# Fitting a helical minibinder to a bacterial glyoxalase-family protein

How does a small helical protein cover a broad, oily surface while accommodating the polar groups in and around it? This site on a bacterial glyoxalase/bleomycin resistance/dioxygenase family protein poses that problem. Its strands and helices present aromatic and aliphatic side chains, while its loops add charges and exposed backbone.

Target sequence: MNMHVAINVRDLEPSLAFYQTFFNAAPTKVRHNYAKFELTDPGLHFSLNVRPYQAGGVINHFGFQVENTAAVLAIKERLQAAGLVAVDEMGTTCCYAVQDKIWVSDPEGNAWEIFYTMADSEFESADEGLRPESACCPTDPSASDLITLE

Starting minibinder, 81 residues: GFEFIDEVFRGVDELEREHPGSSLVKSLRAIMLILSTEIRALAENGLLSPEELEREAENLRRAFRGLAKMWKLMIDIEENQ

Every structure here is a computed model of the target and binder together, and every outcome is a prediction from such models rather than a measurement.

The binder meets the site with helices 2 and 3. All edits are to the binder, and each mutant is made from and compared with the best design so far, called the incumbent.

## 1. E56F

With E56F, in helix 3, predicted binding is far weaker. The binder's E56 rests against target G57 and V58 and hydrogen-bonds to the V58 backbone. Phenylalanine cannot make that bond and brings a bulky ring to the loop. Either could explain the loss, but the mutant has no reliable modelled placement in which to check.

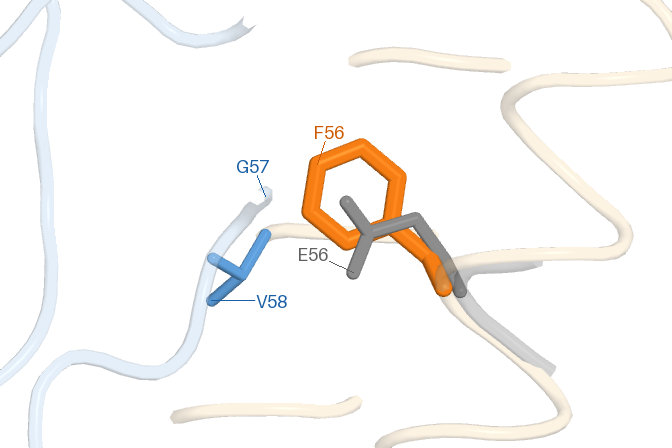
E56F is overlaid on the earlier design's pose, with the old side chain gray, the new one orange and target G57 and V58 blue. Only one of the repeated predictions is pictured each time, with dashes for its possible hydrogen bonds; the discussion ignores those that don't recur across predictions.

## 2. N59H and M74G

Together, N59H and M74G are expected to reduce affinity sharply. Both lie in helix 3, where N59 only grazes target G56 and I59, while M74 nestles among target M1, F64 and I75. Glycine removes that hydrophobic side chain and tends to destabilize helices, making it the likelier cause. However, neither edit is tested alone, and the mutant's binding geometry is uncertain.

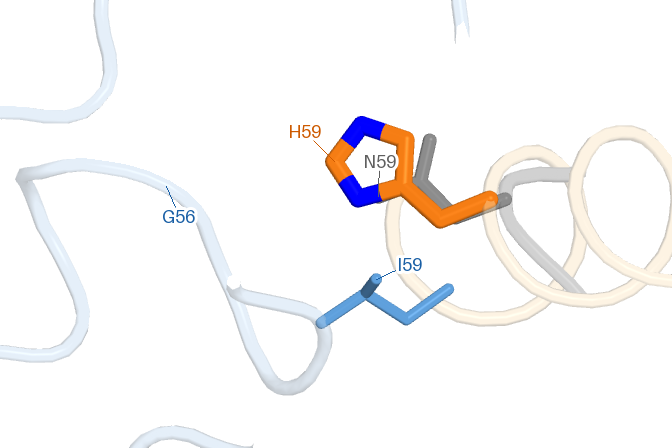
N59H is superimposed on the earlier design's pose beside target G56 and I59.

## 3. L33H and L42N

The helix 2 pair L33H and L42N makes predicted binding much weaker. In the incumbent, each leucine meets a target aromatic ring: L33 lies against F22, and L42 against Y53. Polar replacements probably cover these rings less well and cost more to strip of water. The model does not settle on a complex, and the two effects cannot be separated.

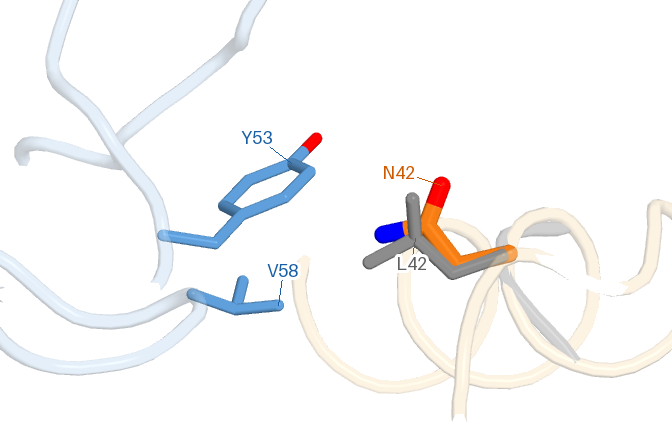
L42N is laid onto the earlier design's pose near target Y53 and V58.

## 4. I34F and L42I

Combining I34F with L42I also greatly reduces expected affinity. The binder's I34, in helix 2, fits among target I7, Y19, F23 and F46, where a phenylalanine may be too large. L42I moves a side-chain branch closer to the backbone, which could disturb the contact with target Y53. Without a trustworthy pose these remain guesses, but keeping both residues hydrophobic is evidently not enough.

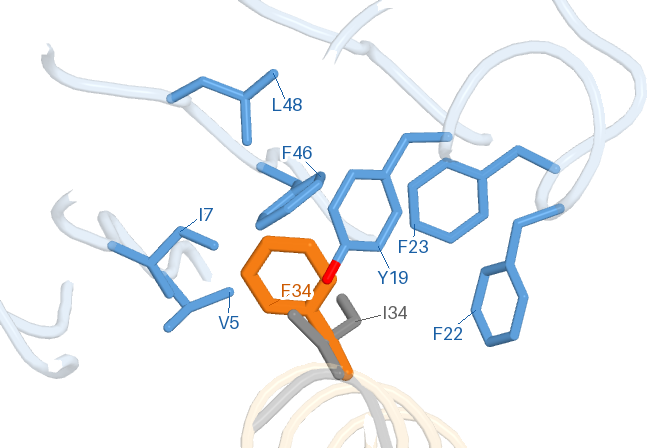
I34F is overlaid on the earlier design's pose among target residues including I7, Y19, F23 and F46.

## 5. E78R

E78R leaves predicted binding essentially unchanged. Near the end of helix 3, glutamate and arginine both lean on target M1. Since reversing the charge makes little difference, this contact probably depends on the carbon stem that both possess. The starting design remains the incumbent.

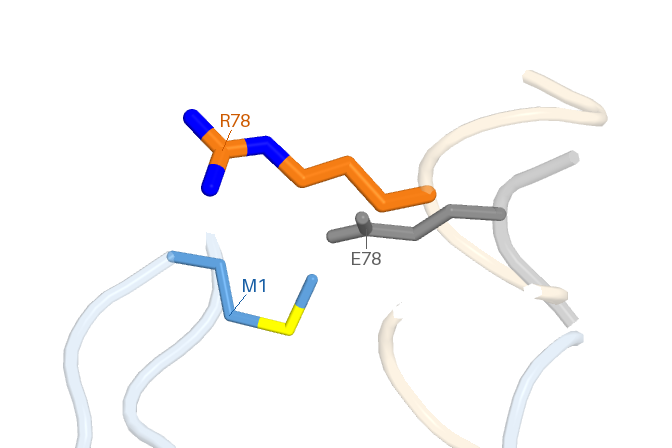
E78R is shown beside target M1.

## 6. K69Y

K69Y is expected to enhance affinity greatly. The original lysine, in helix 3, touches target P107 and forms a salt bridge with target E108. Tyrosine gives up the bridge but keeps the proline contact, and elsewhere binder K26 now meets target P42.

Aromatic faces pack well against proline rings, whereas exposed salt bridges often contribute little because water competes for both charges. That trade plausibly explains the gain. This mutant becomes the incumbent.

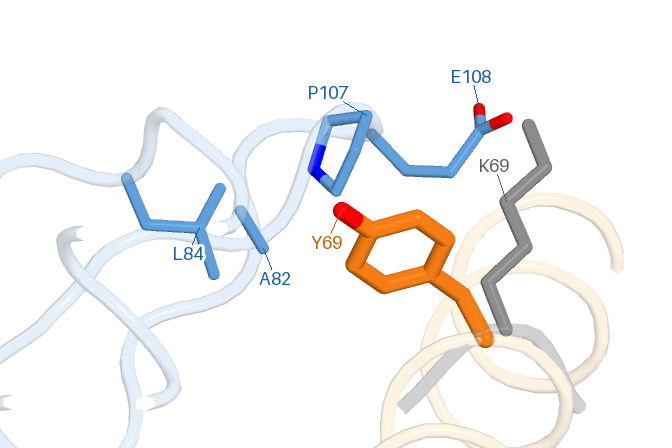
K69Y appears with target A82, L84, P107 and E108.

## 7. I77Q

Predicted binding is weaker with I77Q. Late in helix 3, the isoleucine lies against target I75 and R78. Glutamine retains only R78, and the contact between binder K26 and target P42 also disappears. A polar amide probably provides poorer cover for the nonpolar parts of this target helix, and isoleucine is kept.

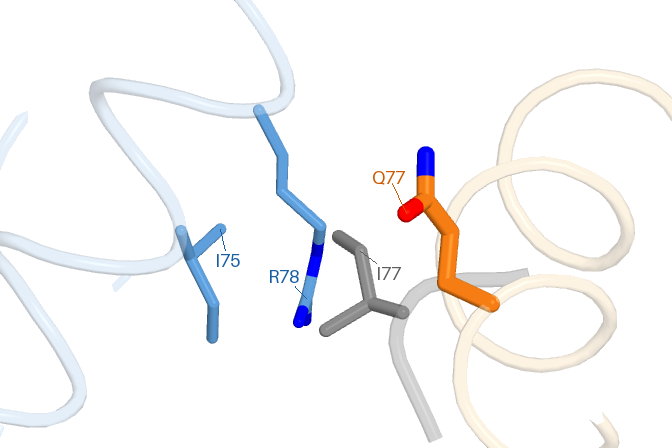
I77Q is drawn next to target I75 and R78.

## 8. L67A and W71V

Making both L67A and W71V gives stronger predicted binding. In helix 3, L67 contacts target F62 and W112, while W71 has no consistent partner. Afterwards, A67 touches only W112 and V71 reaches target M3, although binder I77 slips away from target I75.

Smaller side chains may let the helix sit more comfortably against the target's strands, but neither edit can be credited individually. Both join K69Y in the new incumbent.

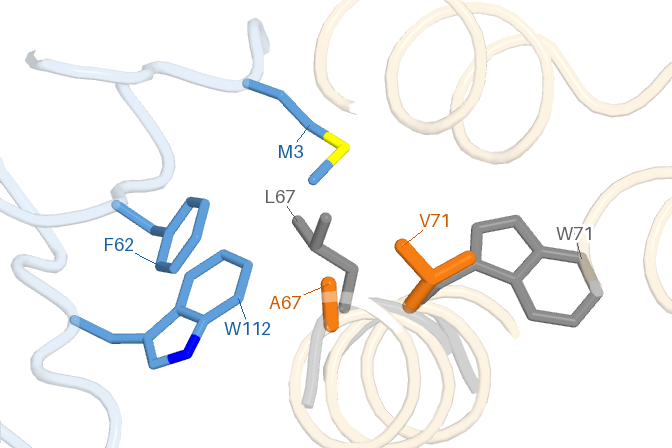
L67A and W71V are shown with target M3, F62 and W112.

## 9. N80D

N80D has no appreciable effect on expected affinity. At the tip of helix 3, asparagine just brushes target R78, whereas aspartate packs against it and forms a salt bridge. Binder L42 also regains contact with target Y53. These additions bring no clear benefit, perhaps because an ion pair at a flexible helix end barely repays the cost of displacing water. The edit is not carried forward.

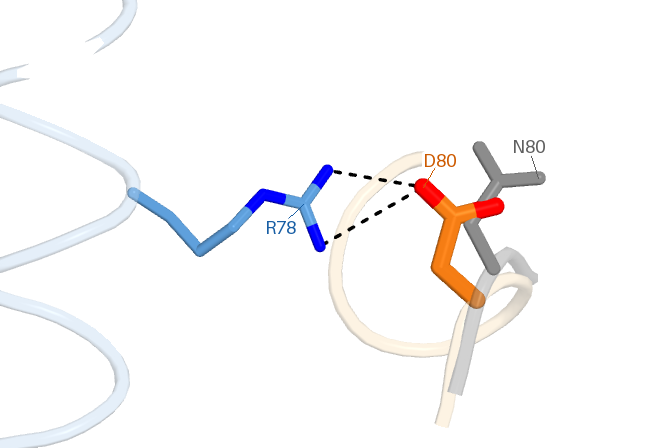
N80D is pictured alongside target R78.

## 10. A63T and Y69I

With A63T and Y69I, both in helix 3, predicted binding is far weaker. Binder A63 sits against target F62, and the larger threonine touches target I59 as well. The incumbent's Y69 now spans target L84 and P107, but isoleucine reaches only P107.

Although binder I77 recovers target I75, binder L35 loses target F62. The hydrogen bonds from binder E56 to target V58 and from the binder's R62 backbone to target N110 also vanish. Threonine may wedge the surfaces apart, and isoleucine may cover less than the ring does; their shares of the loss are unknown.

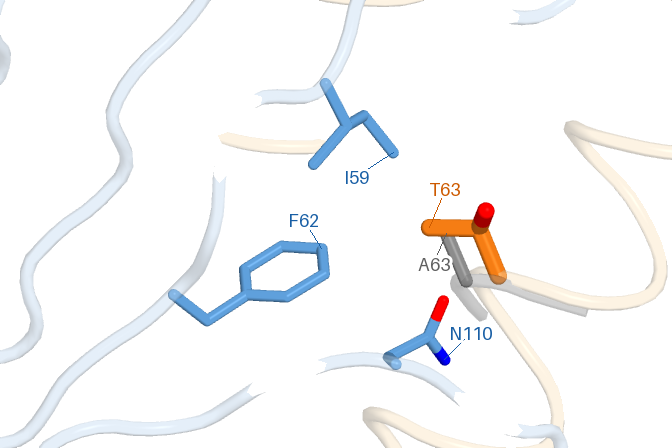
A63T is shown among target I59, F62 and N110.

## 11. Y69F

Expected affinity holds steady with Y69F. Phenylalanine preserves the packing of helix 3 against target L84 and P107, suggesting that the ring does the work and the hydroxyl is dispensable. The incumbent keeps its tyrosine.

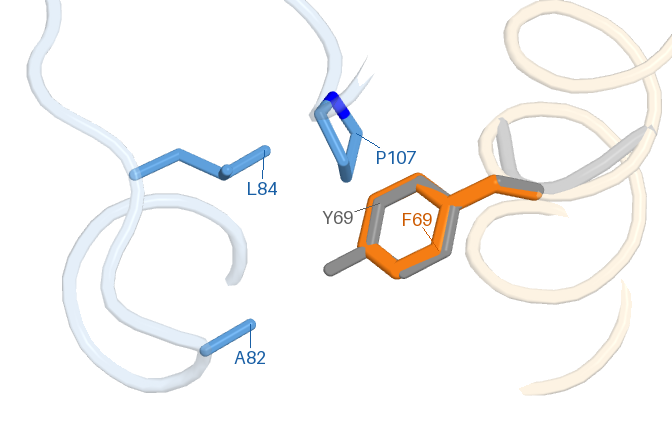
Y69F appears beside target A82, L84 and P107.

## 12. R62M and Y69F

Pairing R62M with Y69F is expected to reduce affinity. At binder position 62, in helix 3, methionine preserves both the packing against target E108 and the backbone hydrogen bond to target N110. Binder F69 keeps target P107 but this time loses L84.

Because Y69F alone is neutral, suspicion falls on R62M or the combination. Removing a positive charge near the acidic E108 is one possible reason, although the modelled arginine makes no salt bridge there.

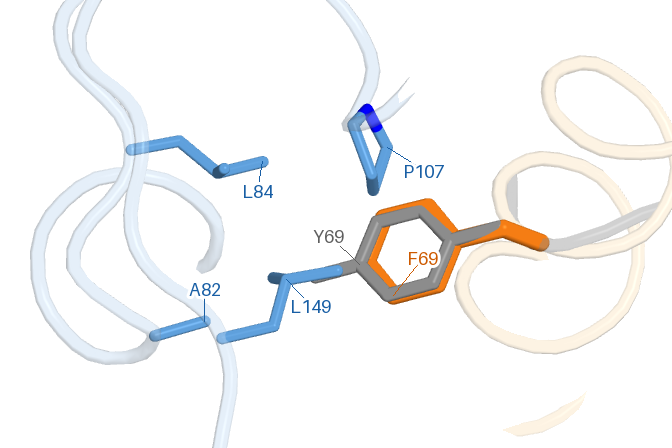
Y69F is drawn with target A82, L84, P107 and L149.

## 13. R62K

For R62K, predicted binding is about the same as the incumbent's. Lysine also lies against target E108, and the backbone bond to target N110 persists. Read alongside the methionine mutant, this fits a preference for positive charge without a specific need for arginine. The incumbent stands.

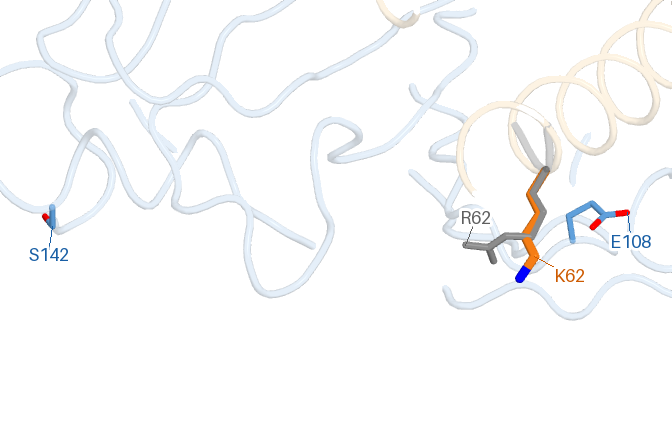
R62K is shown with target E108 and S142.

## 14. T37V

T37V makes little difference to expected affinity. In helix 2, threonine touches target F18, while valine touches both F18 and F22. Exchanging a hydroxyl for a methyl preserves the branched shape, which may matter more here than polarity. The edit is not retained.

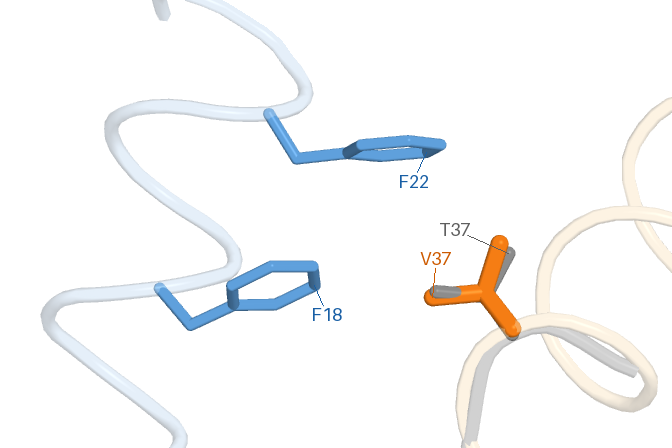
T37V is pictured next to target F18 and F22.

## 15. S27M and Y69F

The mutant carrying S27M and Y69F is level with the incumbent in predicted binding. In helix 2, S27 touches target M3 and hydrogen-bonds to the backbone of target G43. Methionine forfeits that bond but spreads across target N2, M3, P42 and G43. Binder F69 holds target L84 and P107, while binder I34 loses target Y19.

Given that Y69F is neutral alone, the broader packing may roughly offset what is lost. Neither edit is kept.

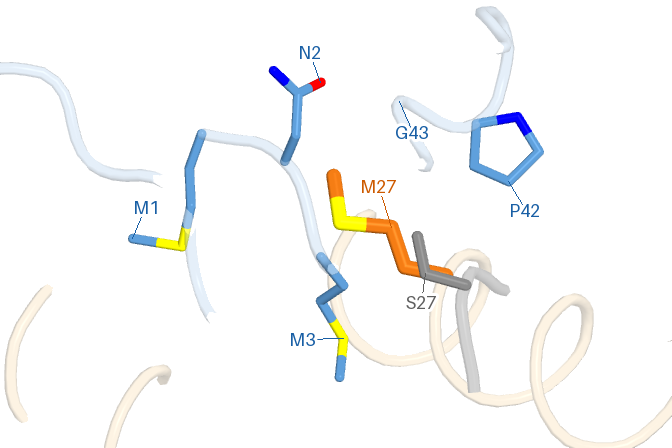
S27M appears among target M1, N2, M3, P42 and G43.

## 16. I31V and L48M

Expected affinity is largely unaffected by I31V and L48M. In helix 2, valine keeps the isoleucine's contacts with target M3, V5 and F62 but no longer reaches target L44. Binder L28 also replaces binder L24 against M3, so a small adjustment may absorb the change. Binder position 48 lies in a loop and makes no lasting target contact as either residue. The incumbent is unchanged.

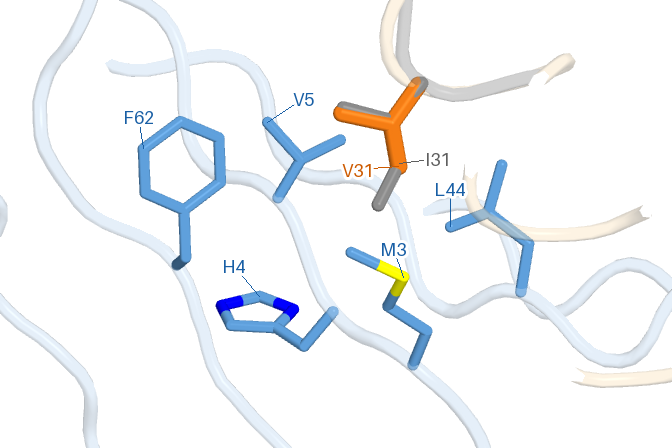
I31V is shown with target M3, H4, V5, L44 and F62.

## What this target wants from a binder

The best design overall carries L67A, K69Y and W71V. Its interface is modelled with confidence, and its predicted binding is far stronger than that of the start.

Final sequence: GFEFIDEVFRGVDELEREHPGSSLVKSLRAIMLILSTEIRALAENGLLSPEELEREAENLRRAFRGAAYMVKLMIDIEENQ

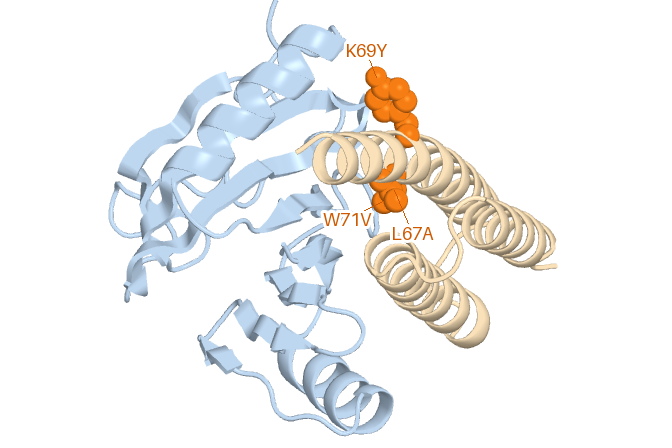
The whole final complex shows the target in pale blue and the binder in pale orange, with side chains that differ from the start as orange spheres.

The predictions favor a well-fitted hydrophobic face across two helices. In helix 2, binder I31, L33, I34 and L35 cover the target's strands and neighboring aromatic residues. In helix 3, M70, L73 and M74 cover the patch around target F64, L79 and W112, and position 77 does better with isoleucine than glutamine.

The clearest preference is for an aromatic ring at binder position 69, against target L84 and P107, where tyrosine and phenylalanine serve equally. Small nonpolar residues at binder positions 63, 67 and 71 also appear favored, although that evidence comes from paired edits. At the polar margin, the models favor keeping binder E56 for its bond to the target backbone, and probably a positive residue at binder position 62 near target E108.

The predictions argue against phenylalanine at binder position 56 and, less certainly because the edits come in pairs, against extra bulk at 34 or 63, polar residues at 33 and 42, and glycine at 74. Charge changes at 78 and 80 and added contacts at 27 and 37 offer no clear gain in expected affinity.